Antibody Fv mutations at the surface of an acyl carrier protein

The target is an acyl carrier protein from Arcobacteraceae, and the sequence shown may be a single domain of it.

Target sequence: MENVDKRVLKVLKSINSIGNFENSNNFLVDGLVDSLDIIRLITLLETEFEISINALDIVPENFDSINSIIKLINSKN

The binder is an antibody Fv, with its heavy chain written HC and its light chain LC; residues are numbered sequentially along each chain shown.

Starting sequence: VH: QVQLKQSGPGLVQPSQSLSITCTVSGFSLTSYEIHWVRQSPGKGLEWLGVIDSDGDTYYNTPFTSRLSINKDNSKSQVFFKMNSLQSNDTAIYYCARIGSKNNDYLPYWGQGTLVTVSA VL: DILLTQSPVILSVSPGERVSFSCRASQSIQVQLHWYQQRTNGSPRLLIKYASDSADGIPSRFSGSGSGTDFTLSINSVESEDIADYYCQQTSSSQRTFGAGTKLELK

Backbone model:
Amino acid sequence: MENVDKRVLKVLKSINSIGNFENSNNFLVDGLVDSLDIIRLITLLETEFEISINALDIVPENFDSINSIIKLINSKN
Amino acid sequence: QVQLKQSGPGLVQPSQSLSITCTVSGFSLTSYEIHWVRQSPGKGLEWLGVIDSDGDTYYNTPFTSRLSINKDNSKSQVFFKMNSLQSNDTAIYYCARIGSKNNDYLPYWGQGTLVTVSA
Amino acid sequence: DILLTQSPVILSVSPGERVSFSCRASQSIQVQLHWYQQRTNGSPRLLIKYASDSADGIPSRFSGSGSGTDFTLSINSVESEDIADYYCQQTSSSQRTFGAGTKLELK
């Protein structure tokens, strides 16, 4: 069984397999994902973690780092 | 009300086996994993292993050869067994539950079981 | 295994003082760092999860900060009930590890 940060990284790598997400403080600024990728990311996170991400959650700050995504997932439990 | 209740303290002779039962209430073992942690004077808090909701087990590497965790979902019981105890296995043994399936921290702990291995 | 180094080993403070506990990881663990309090004869009690998020029912005087390798637990005004041992735990690795603890005592 994998821990939350490893599960998040697995999802991110499915979008950009060569992206250096672990060393990024902002995925959008660093060019690791684009706006279409964020839409895919939301769907993949909902499936992986069995959560619902609503419209109020969809702001760049919630998806631009591994730490932000972990915090978002924790808020949905 | 989430509760984890452990079987009482034990005195174990060297090379013998330790068995502890953790009886849970307020949740189903089919939905939550149960971790085992011990606390000893020599090594402090040590994570020992986990049994997940599907019954799969994962053990801390030094313990893989002598640790066995099992459960009975219908009785709400988790069974911890460790073989070949020595004096440095003297510790308080805890069972603990995760916060949710997406969380890694342990908000619920049993009362602990003191195990003394005689010299 | 990921080593967590807690410092200092003992903190001696007067009631009402601010105190900080340090936990340093041997490699980056993102925010996968949790803090526990343990009073004499008690089981560990979760205080802070994911570096900075307060656990349910924890007084607001407890706060946490940090990410990566350097983490801090703070009590902004120590009360006598806070006398305990404090432990950090990482859950970035499947081989979860704890720090050796910091003892908080009153002067």
């Amino acid at each position: 069984m994998e821990n939350v940060d490893k599960r998040v990284l697995k999802v991110l790598k499915s979008i950009n397999s060569i992206g250096n997400f672990e060393n990024s403080n902002n995925f959008l600024v660093d060019g690791l994902v684009d706006s279409l990728d964020i839409i895919r990311l939301i769907t993949l996170l909902e499936t992986e973690f069995e959560i619902s991400i609503n419209a109020l959650d969809i702001v760049p700050e919630n998806f631009d780092s591994i730490n932000s995504i972990i915090k978002l997932i924790n808020s949905k439990n | 009300q989430v509760q984890l209740k452990q079987s009482g303290p034990g005195l174990v002779q060297p090379s013998q086996s330790l068995s502890i039962t953790c009886t849970v209430s307020g949740f189903s073992l089919t939905s939550y994993e149960i971790h085992w942690v011990r606390q000893s004077p020599g090594k402090g808090l040590e994570w020992l292993g986990v049994i997940d909701s599907d019954g799969d087990t994962y053990y801390n590497t030094p313990f893989t050869s002598r640790l066995s965790i099992n459960k009975d979902n219908s009785k709400s019981q988790v069974f911890f067994k460790m073989n070949s105890l020595q004096s440095n296995d003297t510790a308080i043994y805890y069972c603990a539950r995760i916060g949710s399936k997406n969380n890694d921290y342990l908000p619920y702990w049993g009362q602990g079981t003191l195990v003394t291995v005689s010299a | 295994d990921i080593l967590l180094t807690q410092s200092p080993v003992i903190l001696s403070v007067s009631p009402g003082e601010r105190v900080s506990f340090s936990c340093r990881a041997s490699q980056s663990i993102q925010v996968q760092l949790h803090w526990y309090q343990q009073r004499t004869n008690g089981s560990p009690r979760l205080l802070i999860k994911y570096a900075s998020d307060s656990a349910d029912g924890i007084p607001s005087r407890f706060s946490g900060s940090g990410s990566g390798t350097d983490f801090t637990l703070s009590i902004n005004s120590v009360e006598s009930e806070d006398i305990a041992d404090y432990y950090c735990q990482q859950t970035s690795s499947s081989q979860r590890t704890f720090g050796a603890g910091t003892k908080l005592e009153l002067k």

Every structure and every effect on binding described here was computed from models, not measured at the bench, so read each one as a prediction.

Round 1 introduced the mutation D104→L in CDR-H3 of HC. It was predicted to destabilize the complex, and the parent sequence stayed as it was. HC D104 had touched target N3 and V4, and its side chain had formed a hydrogen bond to the backbone of V4. No reliable position was modelled for the leucine, so its contacts can't be read. A likely reason is that leucine, having no polar group, could not replace that hydrogen bond.

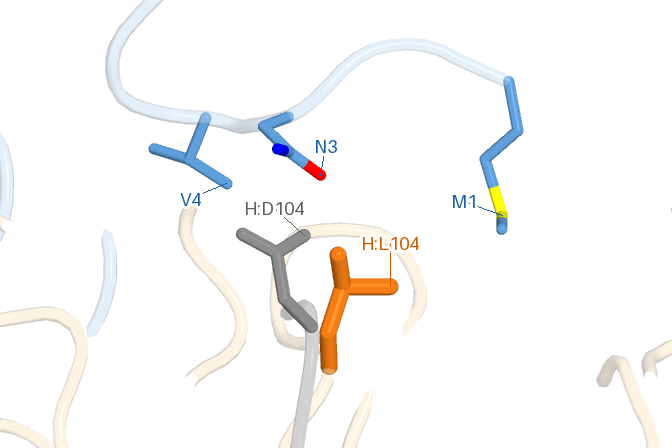
HC D104→L beside target M1, N3 and V4, with the old side chain in gray, the new one in orange and the target's residues in blue. The close-ups each come from a single predicted structure, whose polar contacts are dashed; the text goes by what most predictions agree on, which may be fewer bonds.

Round 2 introduced Y50→K in CDR-L2 of LC. This mutation was expected to hurt binding, so it was not kept. The tyrosine had rested against target I70 and N74, on a helix that also carries K71. The lysine could not be placed with confidence. Its positive charge may have been unwelcome so close to the target's own K71, and the aromatic ring was lost as well.

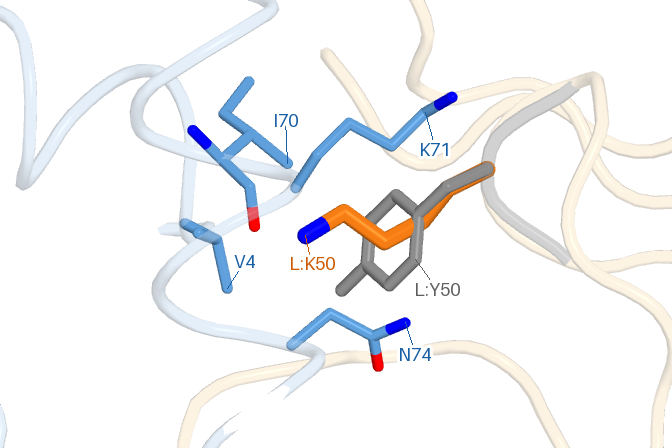
LC Y50→K laid onto the earlier design's pose, near target V4, I70, K71 and N74.

Round 3 introduced Q30→Y in CDR-L1 of LC. The mutation was predicted to stabilize the complex, and it became part of the parent sequence. LC Q30 had touched only target I66; LC Y30 reached D5, I66 and I70. Nearby, LC Q32 gained contact with I70, while LC S92 lost a hydrogen bond to K6. The larger aromatic side chain probably covered more of this partly greasy patch.

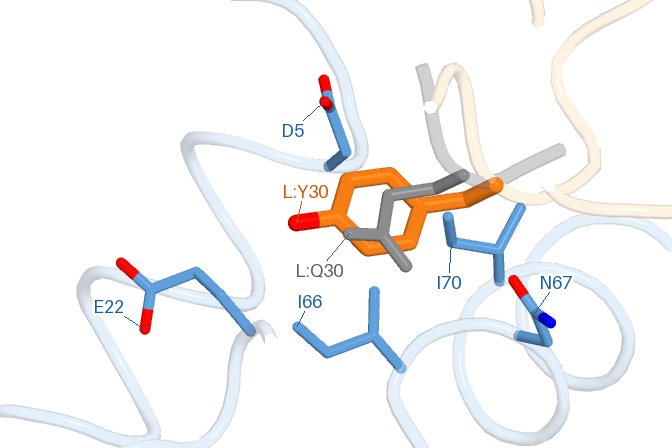
LC Q30→Y beside target D5, E22, I66, N67 and I70.

Round 4 introduced S93→T in CDR-L3 of LC. A large destabilization of the complex was predicted, and the parent sequence was left unchanged. LC S93 had offered a hydrogen bond from its backbone to target N3, and the threonine had no trustworthy modelled position. Since the two side chains are both small and polar, the known contacts do not explain so large a drop.

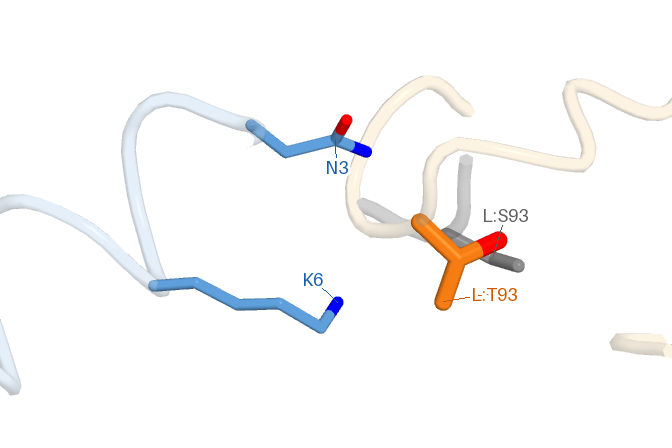
LC S93→T laid onto the earlier design's pose, near target N3 and K6.

Round 5 introduced S94→D, also in CDR-L3 of LC. It was predicted to stabilize the complex, and the parent sequence now carried it together with LC Y30. Yet the contacts scarcely changed: both the serine and the aspartate only grazed target N3. Target K6 lies in the neighborhood, so a general attraction between opposite charges is possible, but the model showed no direct pairing here and the gain remains unexplained.

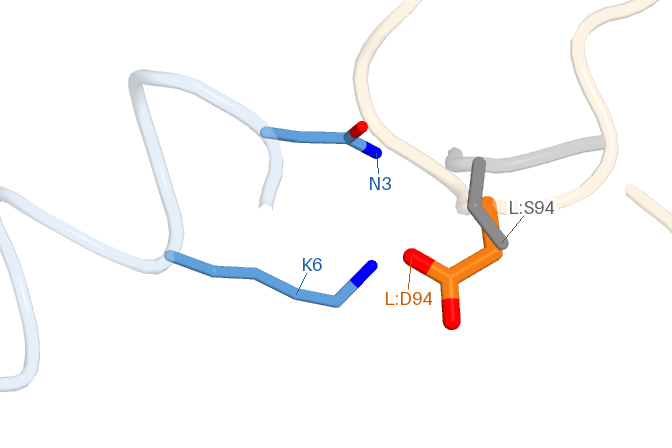
LC S94→D near target N3 and K6.

Round 6 returned to CDR-L2 of LC with Y50→W. Predicted binding was about the same, so the mutation was not carried forward. LC Y50 had lain against target I70, K71 and N74. LC W50 kept I70 and N74, added V4, and formed hydrogen bonds to N74 through its side chain and to K71 through its backbone. LC Q32 also gained a hydrogen bond to D5. One aromatic ring seems to have served about as well as the other, and the extra bonds brought no predicted benefit.

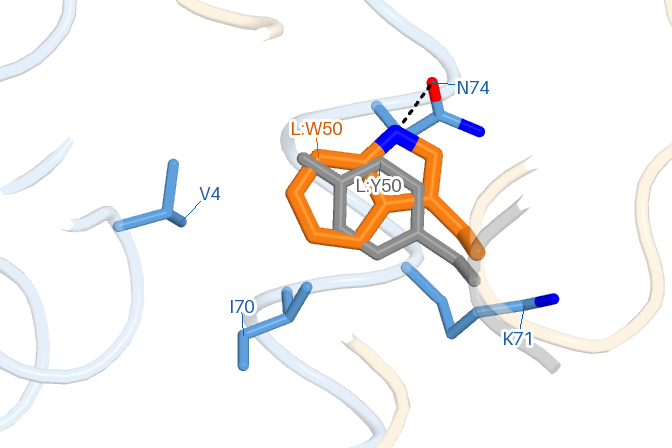
LC Y50→W beside target V4, I70, K71 and N74.

Round 7 introduced K101→W in CDR-H3 of HC. The complex was predicted to be strongly destabilized, and the mutation was dropped. In the parent's model HC K101 made no steady contact, although in the starting model it had formed a salt bridge with target E50. The tryptophan's position was not reliable. Loss of a positive charge near E50 is a plausible cause, but a tentative one, given that the parent's model did not show the pairing.

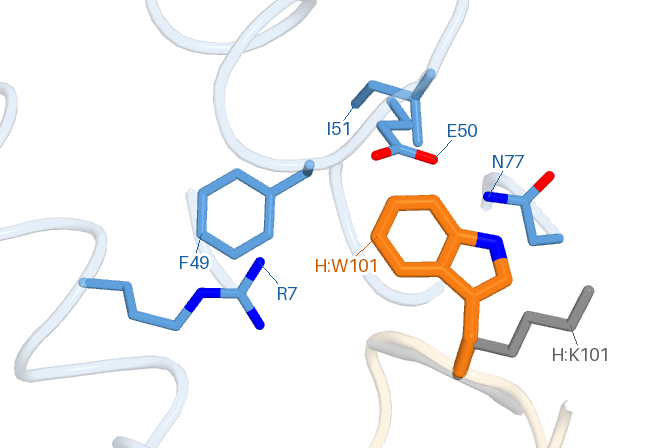
HC K101→W laid onto the earlier design's pose, near target R7, F49, E50, I51 and N77.

Round 8 introduced Y50→F in LC, which removes only the tyrosine's hydroxyl. It was expected neither to help nor to hurt, and the parent sequence stood. LC F50 kept target I70, K71 and N74 and added a backbone hydrogen bond to K71. Elsewhere, HC N102 gained a hydrogen bond to N77 and LC Q32 one to D5, while LC S92 lost its backbone bond to N3. The hydroxyl appears to matter little; the ring was retained.

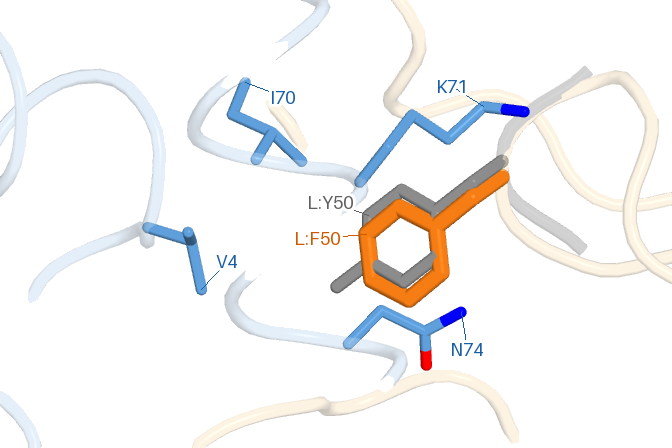
LC Y50→F beside target V4, I70, K71 and N74.

Round 9 introduced D94→H in CDR-L3 of LC. Predicted stability hardly moved, and the aspartate was kept. Where LC D94 had only skimmed target N3, LC H94 touched M1 and its side chain made a hydrogen bond to the M1 backbone. These new contacts did not translate into a predicted gain, and the model does not show why.

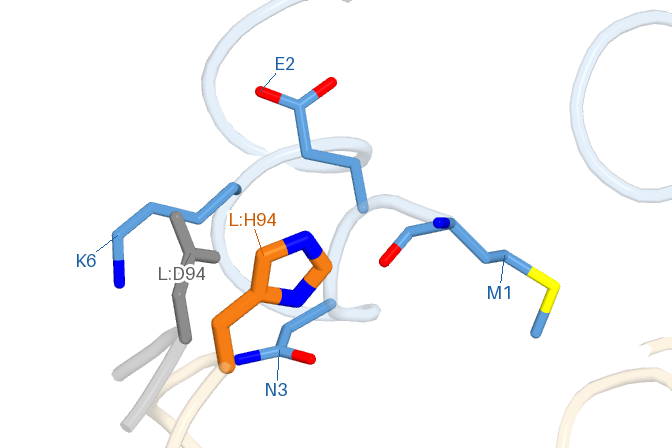
LC D94→H near target M1, E2, N3 and K6.

Round 10 introduced Y30→E in CDR-L1 of LC. It was predicted to destabilize the complex severely, so LC Y30 remained. The tyrosine had covered target D5 and I66; the glutamate had no dependable placement. Glutamate is negatively charged, as are D5 and nearby E22, so repulsion together with the loss of the aromatic surface would account for the result.

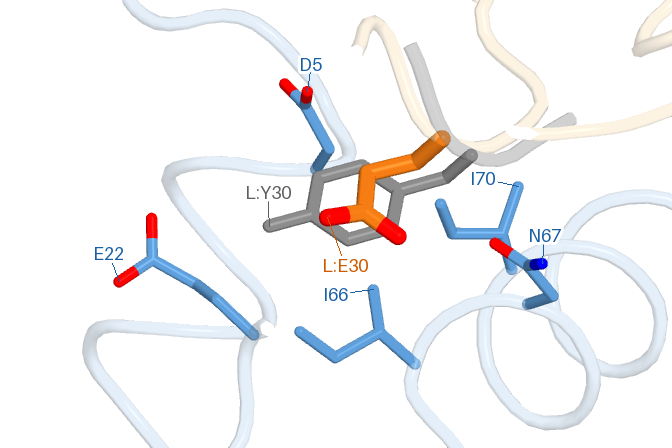
LC Y30→E near target D5, E22, I66, N67 and I70.

Round 11 introduced Y30→F at the same LC position. Little change in binding was predicted, and the parent sequence was retained. LC F30 held on to target D5 and I66 and also touched E22. As the ring persisted and only the hydroxyl went, the aromatic surface is probably what counts here.

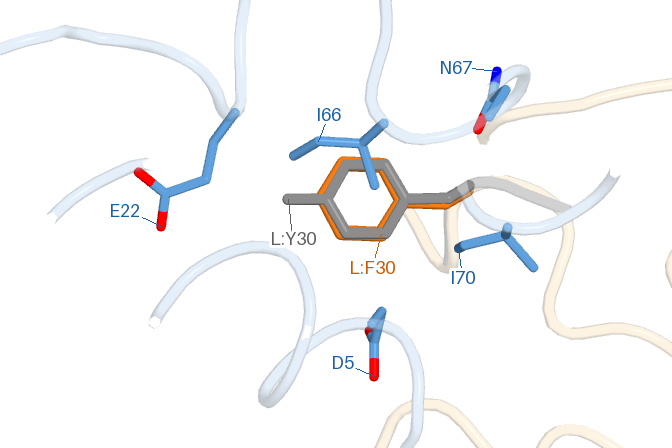
LC Y30→F beside target D5, E22, I66, N67 and I70.

Round 12 introduced S93→F in CDR-L3 of LC. This mutation was predicted to stabilize the complex by a large margin, and it joined LC Y30 and LC D94 in the parent sequence. LC S93 had made only a backbone hydrogen bond to target N3. LC F93 kept backbone bonding to N3, added it to D5, and set its side chain against D5, K6 and L9. HC K101 regained its salt bridge with E50 and made a backbone hydrogen bond to R7, whereas LC S92 lost backbone bonds to N3 and K6. The new nonpolar contact with L9 offers one likely reason.

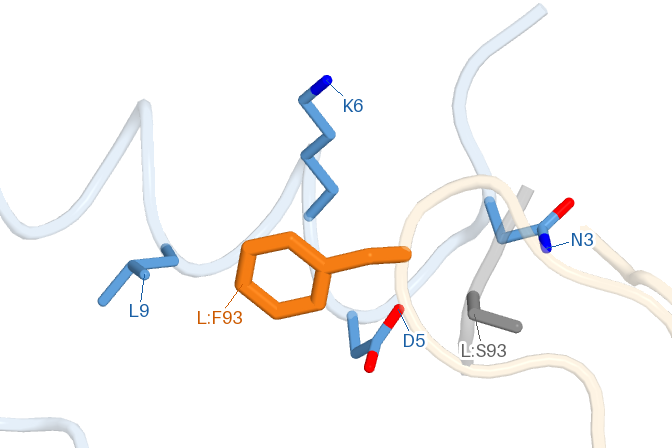
LC S93→F beside target N3, D5, K6 and L9.

Round 13 introduced F93→Y at that LC position. The complex was predicted to be destabilized, and the phenylalanine stayed. LC Y93 retained only a backbone hydrogen bond to target D5, losing its bonding to N3 and its side-chain contacts with D5, K6 and L9. LC D94 gained a salt bridge with K6 and a hydrogen bond to the N3 backbone, without making up the difference. The added polar hydroxyl may have suited the spot near L9 poorly.

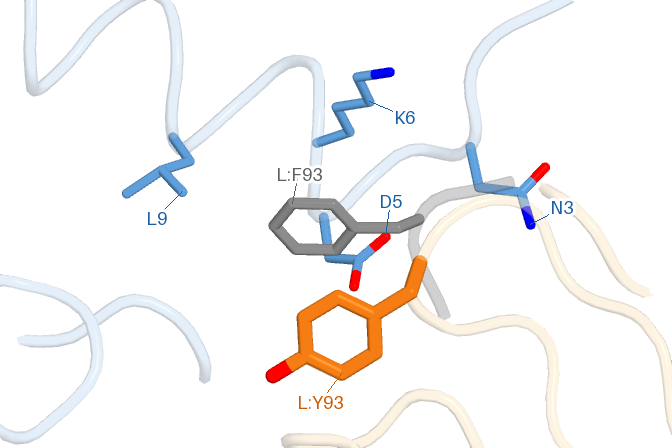
LC F93→Y near target N3, D5, K6 and L9.

Round 14 introduced Y50→R in CDR-L2 of LC. It was expected to hurt binding badly and was rejected. LC R50 still touched target I70 and N74 but lost K71, including the backbone hydrogen bond made by LC Y50. HC D104 also lost its contact with N3, and LC F93 its backbone bonds there. A second positive charge beside K71 is a reasonable explanation, in keeping with the earlier lysine result.

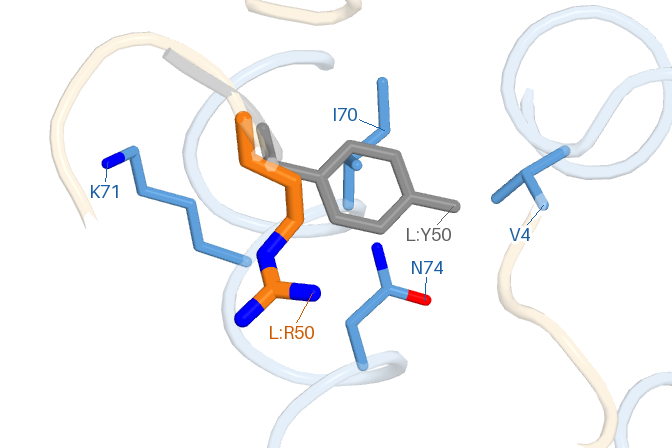
LC Y50→R near target V4, I70, K71 and N74.

Round 15 introduced N103→G in CDR-H3 of HC. Binding was predicted to be about the same, and the parent sequence did not change. HC N103 had brushed target V4, N74 and N77; HC G103 merely brushed N77. HC S100 gained contact and a hydrogen bond with N77, and LC K49 a hydrogen bond to N74, while HC K101 lost its backbone bond to R7. The asparagine side chain had been contributing little to begin with.

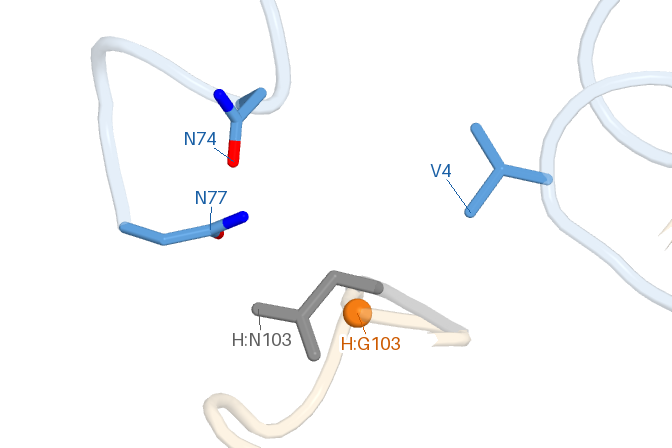
HC N103→G near target V4, N74 and N77.

Round 16 introduced Q32→A in CDR-L1 of LC. A strong destabilization was predicted, and the glutamine was kept. LC Q32 had lain against target D5 and I70; LC A32 made no steady contact with the target. Losses spread to HC D104 at N3, LC Y30 at E22 and LC F93's backbone pairing with N3, though LC R96 gained contact with M1. Alanine is probably too short to fill the glutamine's place.

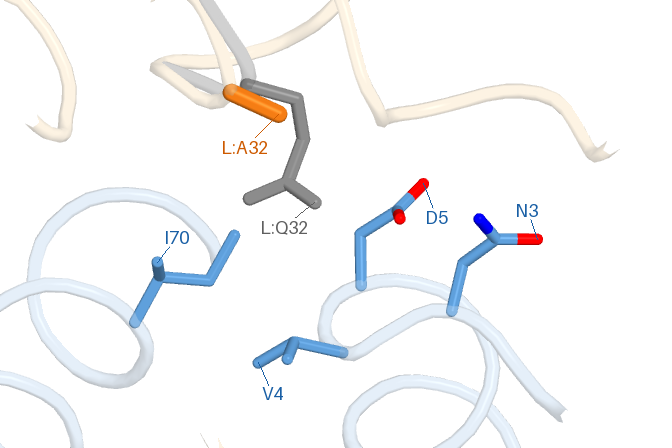
LC Q32→A near target N3, V4, D5 and I70.

Round 17 introduced Y58→D in CDR-H2 of HC. The prediction showed no clear shift in stability, and the tyrosine remained. Both side chains touched target M1. With the aspartate, HC E33 and HC D52 also reached M1, and LC D94 formed a salt bridge with K6. This edge of the interface seems tolerant of very different side chains.

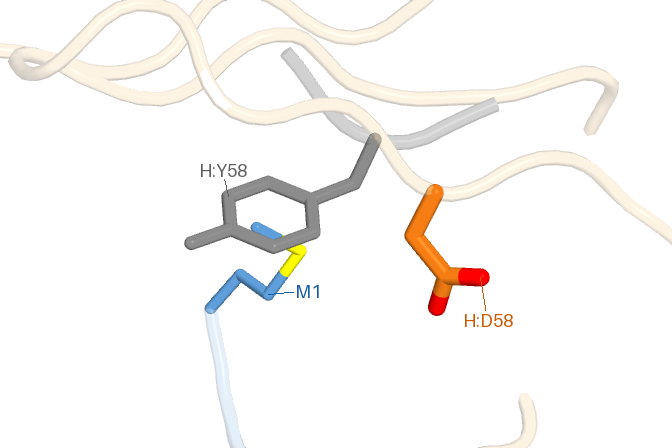
HC Y58→D beside target M1.

Round 18 introduced D104→Q in CDR-H3 of HC. The complex was predicted to be far less stable, so HC D104 was kept. The aspartate's contacts with target N3 and V4, and its hydrogen bond to the V4 backbone, gave way to contact with M1 alone. HC K101 lost its contact with E50 and its backbone bond to R7, and LC F93 its backbone pairing with N3. Although glutamine is polar, it is longer and uncharged, and it did not preserve the aspartate's contacts in the model.

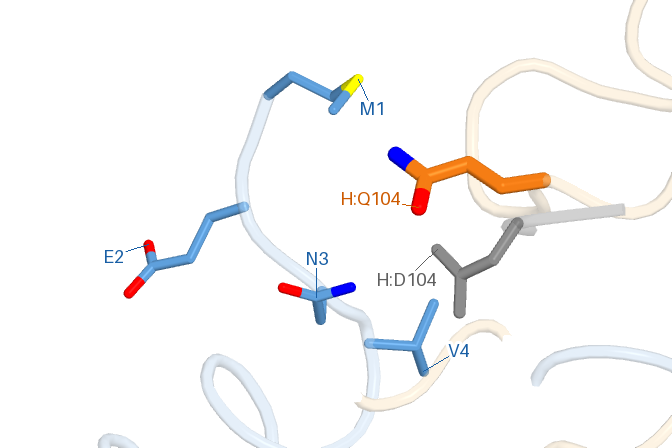
HC D104→Q near target M1, E2, N3 and V4.

The best design overall was therefore the one reached in round 12, which carries Q30→Y, S93→F and S94→D in LC and leaves HC untouched. It was predicted to bind far better than the starting design.

Best sequence: VH: QVQLKQSGPGLVQPSQSLSITCTVSGFSLTSYEIHWVRQSPGKGLEWLGVIDSDGDTYYNTPFTSRLSINKDNSKSQVFFKMNSLQSNDTAIYYCARIGSKNNDYLPYWGQGTLVTVSA VL: DILLTQSPVILSVSPGERVSFSCRASQSIYVQLHWYQQRTNGSPRLLIKYASDSADGIPSRFSGSGSGTDFTLSINSVESEDIADYYCQQTSFDQRTFGAGTKLELK

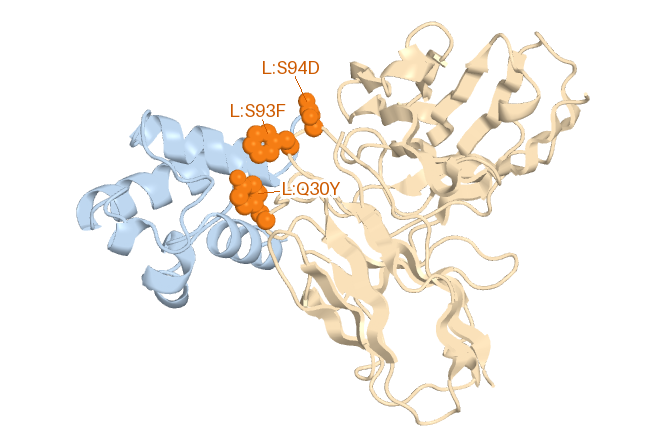
The whole complex, with the target in pale blue, the binder in pale orange and the side chains that differ from the start as orange spheres.

For this target, the predictions favor a binder that sets aromatic side chains against the greasy parts of the helices and matches the charges around them. At LC 30, tyrosine or phenylalanine is favored over glutamine, and a negative charge facing D5 and E22 is best avoided. At LC 50, any of the aromatic residues tried suits I70 and N74, whereas lysine and arginine are disfavored beside K71. LC 93 is more exacting: phenylalanine, near L9, is preferred to serine, threonine and even tyrosine.

Polar positions matter too. HC 104 favors aspartate, which bonds to the V4 backbone, over leucine or glutamine. LC 32 favors glutamine over alanine, and HC 101 favors lysine, which can pair with E50, over tryptophan. LC D53, which pairs with K71, and HC N102, which bonds to R7 and F49, look useful in the model but were never varied. Aspartate at LC 94 was predicted to be better than serine and about equal to histidine, for reasons the contacts leave open. HC 58 and HC 103 appear tolerant of the changes tried, so they are less promising places to look for gains.